Editing a minibinder against an Armatimonadota ATPase

The target is an ATPase from Armatimonadota.

Target sequence: MEIKIHEIIVELDINQTQQNVWDAMLNRLPEWWPADFVGFPGKGKVKFEPVAGGRLYKETEEGGQLMWGNVVGIYPGEAIEISSIVTPAFGGPSLNFIRMALLGETGGVTKFRLSNTVMGHMSAEGEGSVTEGWQYLFGGLKTYCEAN

Starting binder sequence: SRLANVPVFPPHEGSFENIREIVEIVLEEIPDGPDKDEIRRLFREVQEARAANASPKEVGRLKFLVMRAIAEALQ

Computed backbone of the complex, before any changes:
């Protein structure tokens, strides 16, 4: 099986200042993260440590923890970069590079771009599912920012 | 767990692999009601889209909707 590099890009316009979108991304991630986007097993909540080497992870009511990724970079007001590994148990192995970027503000509207580089396997249907997943997740950020 | 592939971060290929098996397991575990009916309806839409030769992107989108409905039902 050949390992390939795939790129998925999702862009949104968020009717909110870039400063406030940045604050939501950096400091208020658990507030906008969709409740049904935390996976299994068990009920849990997302945790985020917004520093280089910090964790993005799920914590269960029983005290279990599942790491989703690590912060690779914080570029103030501009971007957060996260690395993540999908293990064979979840359809990997694959390596994932994720960049959440703010591309500028015009008239109180911020352009947001999610870039996901995948090194591994990705079917055409999988690309559709993953793209929809990113759109759903960051649609949560958009909704949150526009209501606050 | 047998539901370990229900949506997690990041969205990935494995979350949507073997969707038929995941749906069958979930329908056995959750009570009858609107959540179960909605999962069945959405899975039927996946099957119908495939039969109609819908684009892989559209089939993928529908598969995500099935998995989201499952995640919501198990909250």
């Amino acid at each position: 099986m050949e390992i390939k590099i795939h790129e998925i890009i999702v862009e949104l316009d968020i009717n909110q200042t870039q400063q406030n979108v940045w604050d939501a991304m950096l400091n208020r991630l658990p507030e906008w993260w969709p409740a049904d986007f935390v996976g299994f097993p068990g009920k849990g909540k997302v945790k985020f440590e917004p520093v280089a080497g910090g964790r993005l992870y799920k914590e269960t009511e029983e005290g279990g923890q599942l790491m989703w990724g690590n912060v690779v970079g914080i570029y103030p007001g501009e971007a957060i970069e996260i690395s993540s590994i999908v293990t064979p148990a979840f359809g990997g192995p694959s390596l994932n590079f994720i960049r959440m970027a703010l591309l500028g503000e015009t008239g109180g509207v911020t352009k947001f771009r999610l870039s996901n580089t995948v090194m591994g396997h990705m079917s055409a249907e999988g690309e559709g599912s993953v793209t929809e997943g990113w759109q759903y997740l960051f649609g949560g950020l958009k909704t949150y920012c526009e209501a606050n | 767990s047998r539901l370990a592939n229900v949506p997690v971060f990041p969205p990935h290929e494995g979350s949507f692999e073997n969707i038929r098996e995941i749906v069958e397991i979930v329908l056995e575990e959750i009570p009858d009601g609107p959540d179960k009916d909605e999962i069945r309806r959405l899975f039927r839409e996946v099957q119908e889209a495939r039969a109609a030769n819908a684009s892989p992107k559209e089939v993928g989108r529908l598969k995500f909707l099935v998995m989201r409905a499952i995640a919501e039902a198990l909250q």

Every structure and every verdict on binding here is computed, not measured.

The first design changes the binder's P to K at position 56 and G to Q at position 60, and it is predicted to bind far worse than the start. Both sit in helix 3, where P56 rests against target A124 and E125 and the G60 backbone hydrogen bonds to target S129. A glutamine may not fit so close to the target, but the variant cannot be placed reliably and neither edit is isolated. The start remains the parent sequence, the best so far on which each new design builds.

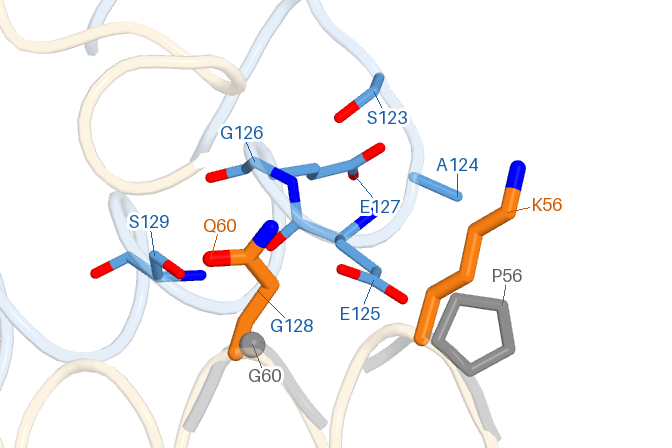
P to K at position 56 and G to Q at position 60 are overlaid on the earlier pose near target A124, E125 and S129, with old side chains gray, new ones orange and target residues blue. In every panel, a dashed line is a polar contact in that particular model; some don't hold up in repeat predictions, and the text doesn't count them.

With R to H at position 61 and K to I at position 63, the binder is predicted to bind far worse, so neither edit stays. In the parent sequence, these helix 3 residues face acids: R61 lies against target E132, and K63 forms a salt bridge with target E125. Losing positive charge is a plausible cause, though there is no dependable pose to confirm it.

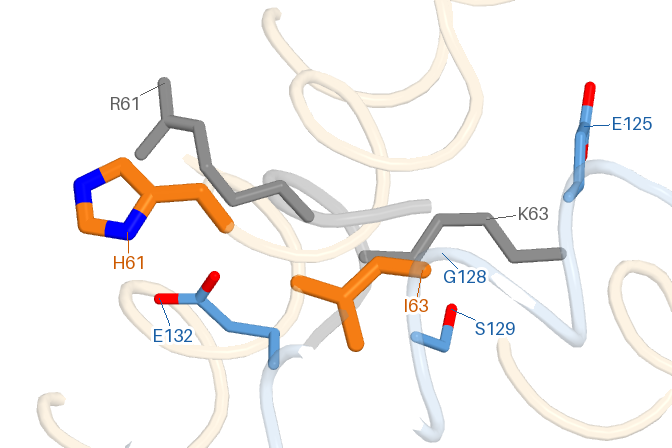
R to H at position 61 and K to I at position 63 are overlaid on the earlier pose near target E125 and E132.

Changing P to G at position 11 and H to F at position 12 leaves predicted binding about the same, and the parent sequence stands. In the binder's opening loop, P11 nestles among target F37, V130, G133 and W134, while H12 meets target V86 and F90. Their replacements only graze the area around target S129. The pose shifts and brings binder P10 against target F37, which may offset some of the loss.

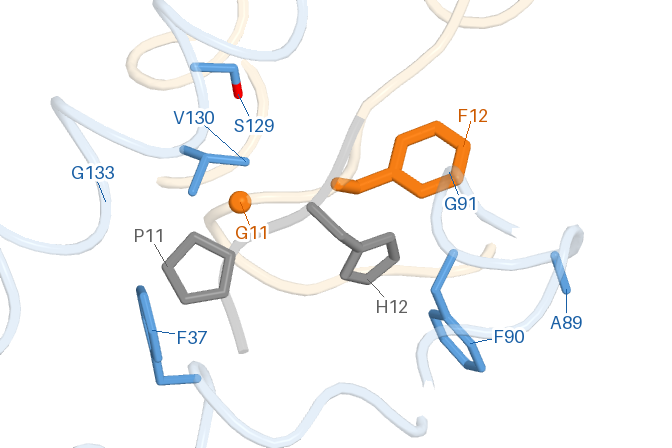
P to G at position 11 and H to F at position 12 appear with target F37, F90, S129 and V130.

A design with K to R at position 57 is predicted to bind about as well as the parent sequence and is not kept. This helix 3 lysine only brushes target A124 and G128, whereas arginine makes a salt bridge with target E127. Ion pairs at the rim of an interface compete with water, which could explain the lack of benefit.

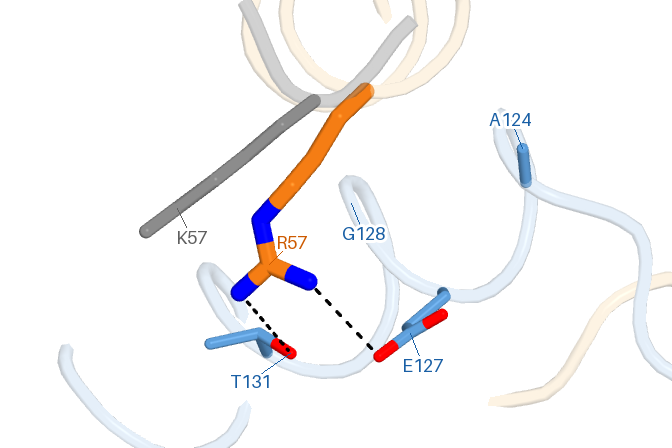
K to R at position 57 is shown beside target A124, E127 and G128.

L to R at position 3 makes no real difference to predicted binding, so leucine stays. It leans on target F40 from the opening loop, while arginine finds no lasting partner. That hydrophobic contact therefore seems dispensable.

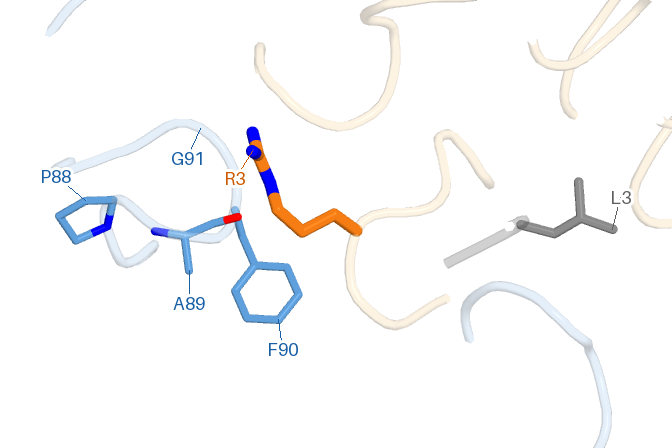
L to R at position 3 is shown near target P88, A89 and F90, with the old binder overlaid on the new pose.

With N to Q at position 18, the design is predicted to bind better and becomes the parent sequence. The helix 1 asparagine has no stable contact, but glutamine hydrogen bonds to the backbone of target A89. Its extra methylene probably gives the same amide group the reach it needs. Nearby contacts also rearrange, and binder E13 gains a backbone hydrogen bond with target G91.

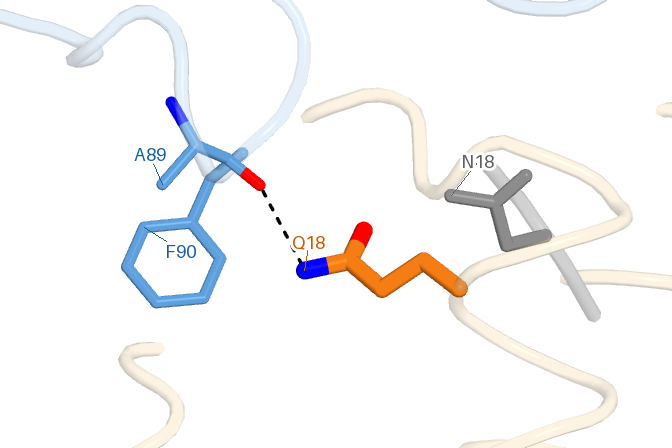
N to Q at position 18 is shown with target A89 and F90.

Pairing G to Q at position 60 with R to K at position 68 gives a design predicted to bind far worse, and it is dropped. Beforehand, the G60 backbone bonds to target S129 and R68 lies against target Y136. Afterward, no reliable pose emerges. Both designs containing Q60 behave this way, which suggests crowding there, although that edit is never made alone.

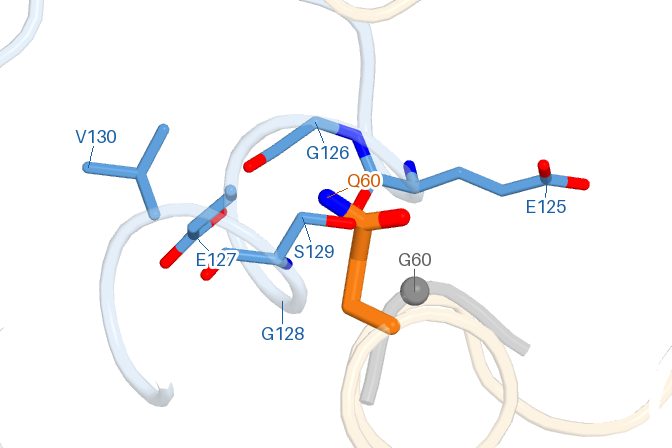
G to Q at position 60 is overlaid on the earlier pose beside target E125 through V130.

The design with L to F at position 3 and F to H at position 9 is predicted to bind far worse and is set aside. Binder F9 reaches from the loop into a hydrophobic pocket of target W33, L56, W68, I98, W134 and L137. In a shifted pose, histidine touches only target F37 and W68, hydrogen bonding to the latter, and position 3 loses target F40 and P41. Since position 3 tolerates arginine, the likelier cause is the smaller, more polar ring at position 9.

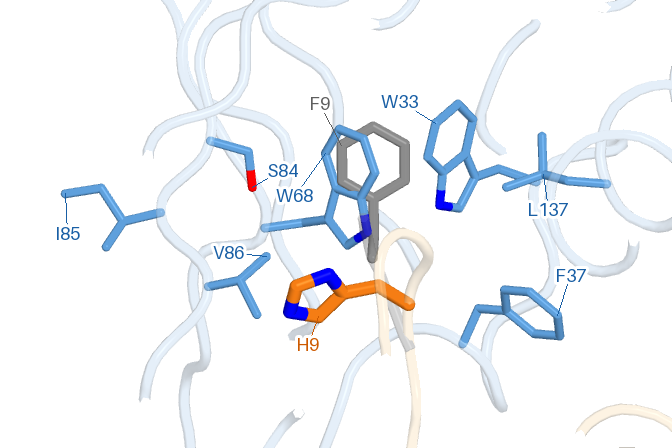
F to H at position 9 appears among target W33, F37, W68 and L137.

Next come E to M at position 13 and K to R at position 63. The design is predicted to bind better, and both edits carry forward. Loop residue E13 hydrogen bonds to target G91 and S123 but puts its negative charge near target E125. As the pose shifts, methionine settles against target V86, G91, V118, M122 and V130. In helix 3, R63 keeps the salt bridge to target E125 and also lies along that residue. Trading repulsion for hydrophobic burial is an appealing explanation, but the two edits cannot be credited separately.

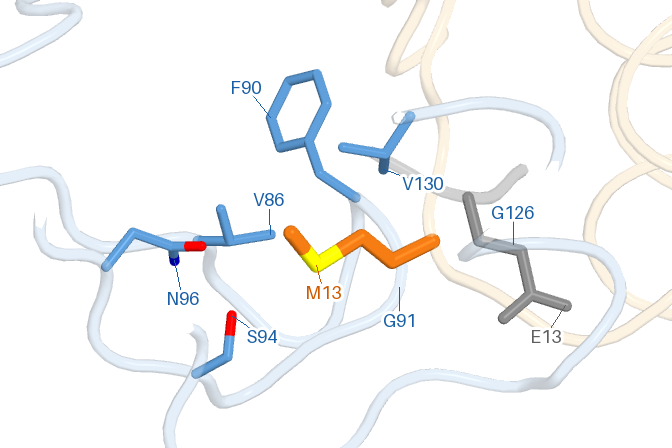
E to M at position 13 is shown with target V86, F90, G91 and V130.

R to L at position 68 yields a binder predicted to bind better, which becomes the parent sequence. Leucine keeps this helix 3 position against target Y136 and adds contact with target D36. A compact nonpolar side chain may sit more snugly on the tyrosine ring than a long, flexible one. The pose also moves, restoring the contact and backbone hydrogen bond between binder V6 and target F40, so the gain may be partly indirect.

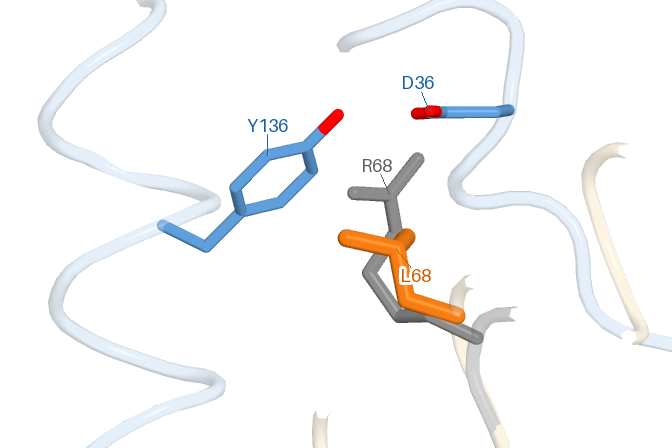
R to L at position 68 is shown beside target D36 and Y136.

With R to L at position 63 and E to Y at position 72, the design is predicted to bind far worse and is discarded. R63 pairs with target E125 and E72 sits against target D36, but neither replacement holds a contact. Both designs that make position 63 hydrophobic fare badly, which points to the lost salt bridge, though each carries a second edit.

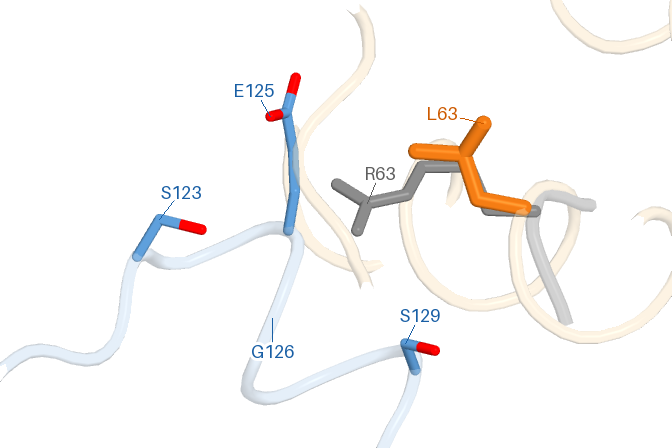
R to L at position 63 appears near target S123, E125 and S129.

Combining R to N at position 61 with I to A at position 70 produces a design predicted to bind worse, so the parent sequence stays. Both helix 3 positions keep their partners, target E132 and F40 respectively, so those contacts do not explain the result. Less positive charge near the glutamate or less hydrophobic surface against the ring could be responsible.

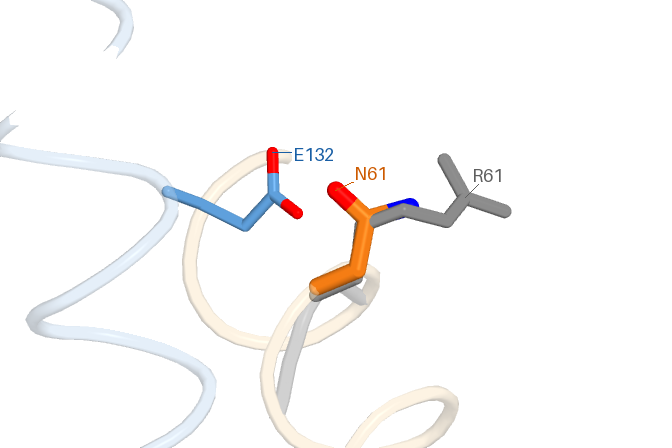
R to N at position 61 is shown with target E132.

After H to L at position 12, the binder is predicted to bind worse, and the edit is dropped. In this parent sequence, the loop histidine only skims target F90 and V130, while leucine makes fuller contact with target S129 and V130. However, binder N5 loses target L66 and binder V6 loses target F40. The local gain seems to come at the expense of the rest of the loop.

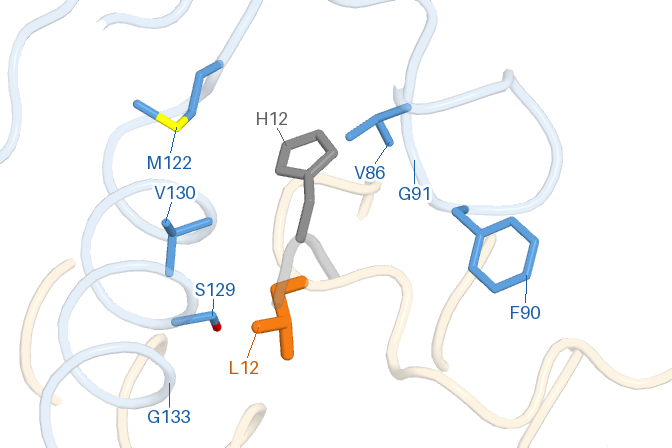
H to L at position 12 is shown with target F90, S129 and V130.

L to F at position 74 leaves predicted binding essentially unchanged and is not adopted. At the end of helix 3, leucine already touches target F40, and phenylalanine extends that contact to target P41. The extra surface apparently adds little.

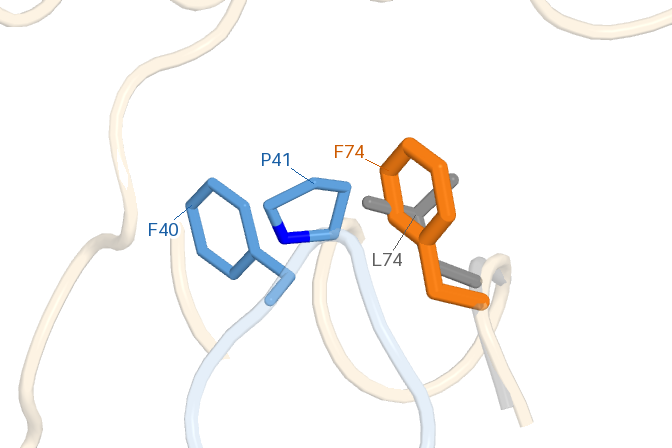
L to F at position 74 appears beside target F40 and P41.

The design with H to V at position 12 is predicted to bind worse, so histidine remains. Valine makes only glancing contact with target F90 and S129, much as histidine does with target F90 and V130. As with leucine, binder N5 and V6 lose target L66 and F40, suggesting that aliphatic residues here disturb how the loop lies. The phenylalanine tolerated earlier comes with G11 and a different parent sequence, so it is not directly comparable.

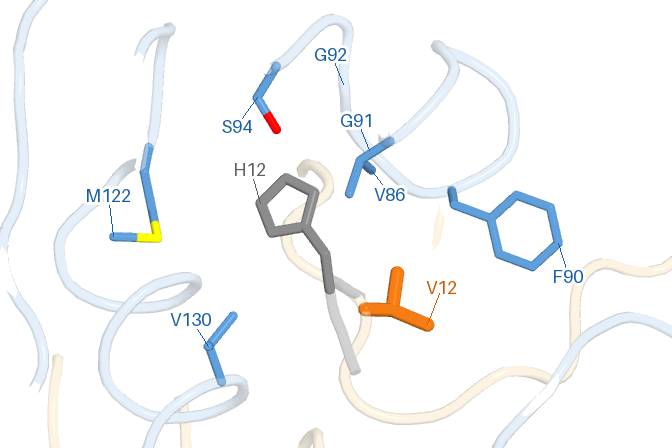
H to V at position 12 is shown with target V86, F90 and V130.

With P to N at position 56 and E to R at position 72, the design is predicted to bind better and takes over as the parent sequence. Early in helix 3, N56 keeps proline's contact with target A124 but gives up target E125, which binder R50 now rests against. At the other end, R72 turns a pairing of like charges with target D36 into a salt bridge. The charge reversal is the easier explanation, though N56 may contribute too.

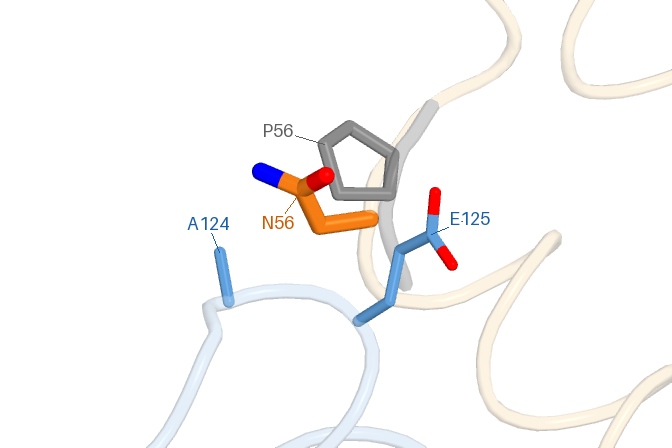
P to N at position 56 is shown beside target A124 and E125.

Changing V to S at position 6 and P to Y at position 7 gives a design predicted to bind far worse, and neither edit is kept. Loop residue V6 touches target F40 and F90 and shares a backbone hydrogen bond with the former, while serine merely grazes target P41 and F90. Position 7 has only faint contacts either way. Losing valine's hydrophobic surface, proline's rigidity or both probably loosens the loop, and binder V8 also lets go of target F37 and V38.

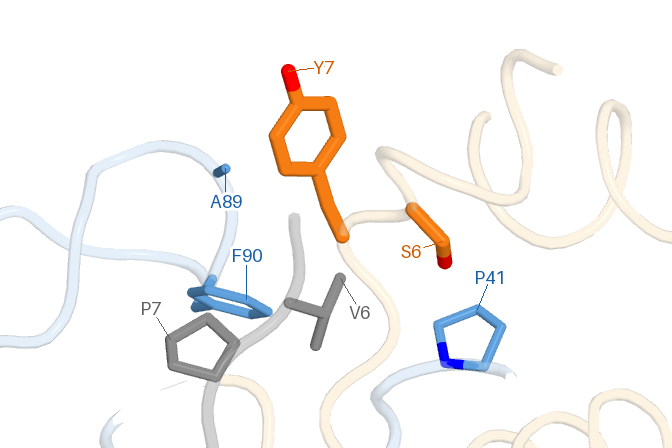
V to S at position 6 and P to Y at position 7 appear near target P41, A89 and F90, with the old binder overlaid on the new pose.

With V to F at position 6 alone, the binder is predicted to bind far worse, so valine stays. Phenylalanine loses the backbone hydrogen bond and the contacts with target F40 and F90, and just brushes target G39. Hydrophobicity alone does not appear sufficient, and the ring is probably too large for the space.

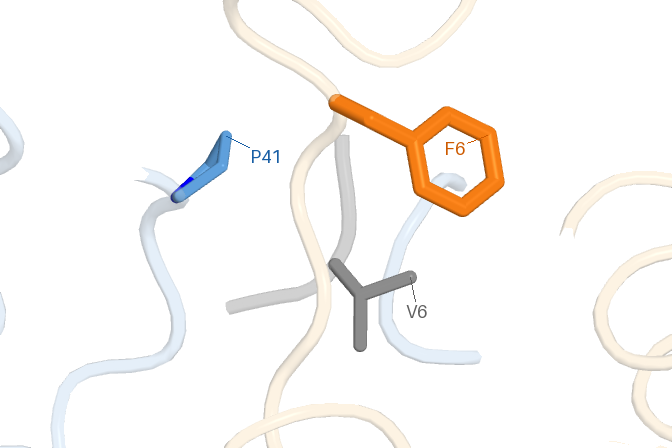
V to F at position 6 is shown near target P41, with the old binder overlaid on the new pose.

The best design overall carries M13, Q18, N56, R63, L68 and R72. It is predicted to bind far better than the start, with a confidently modelled interface.

Final binder sequence: SRLANVPVFPPHMGSFEQIREIVEIVLEEIPDGPDKDEIRRLFREVQEARAANASNKEVGRLRFLVMLAIARALQ

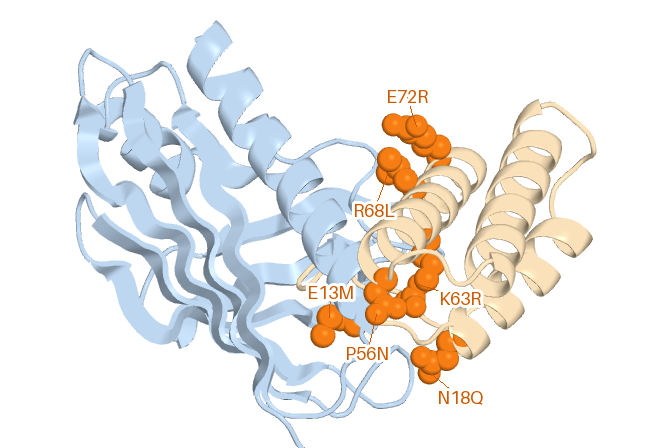
The whole final complex shows the target in pale blue and the binder in pale orange, with side chains that differ from the start as orange spheres.

Against this target, the predictions favor a binder loop that fills the hydrophobic surface with side chains of matching size. That means a compact V6 against target F40 and F90, and an aromatic F9 in the pocket lined by target W33, W68 and W134. It probably also means a nonpolar M13 by target V118 and M122. From the helices, they favor Q18, an amide long enough to reach the target backbone around A89, and the nonpolar L68 against target Y136. Positive residues at binder positions 63 and 72 complement target E125 and D36, though the evidence for these, as for positions 9 and 13, comes from paired edits.

The predictions argue against a bulky ring at binder position 6 and against leucine or valine at position 12. More tentatively, they disfavor serine at 6, histidine at 9, glutamine in place of G60 and a hydrophobic residue at 63. Extra contacts at the edges, as at positions 57 and 74, bring no clear predicted gain, so keeping the loop seated appears to matter more.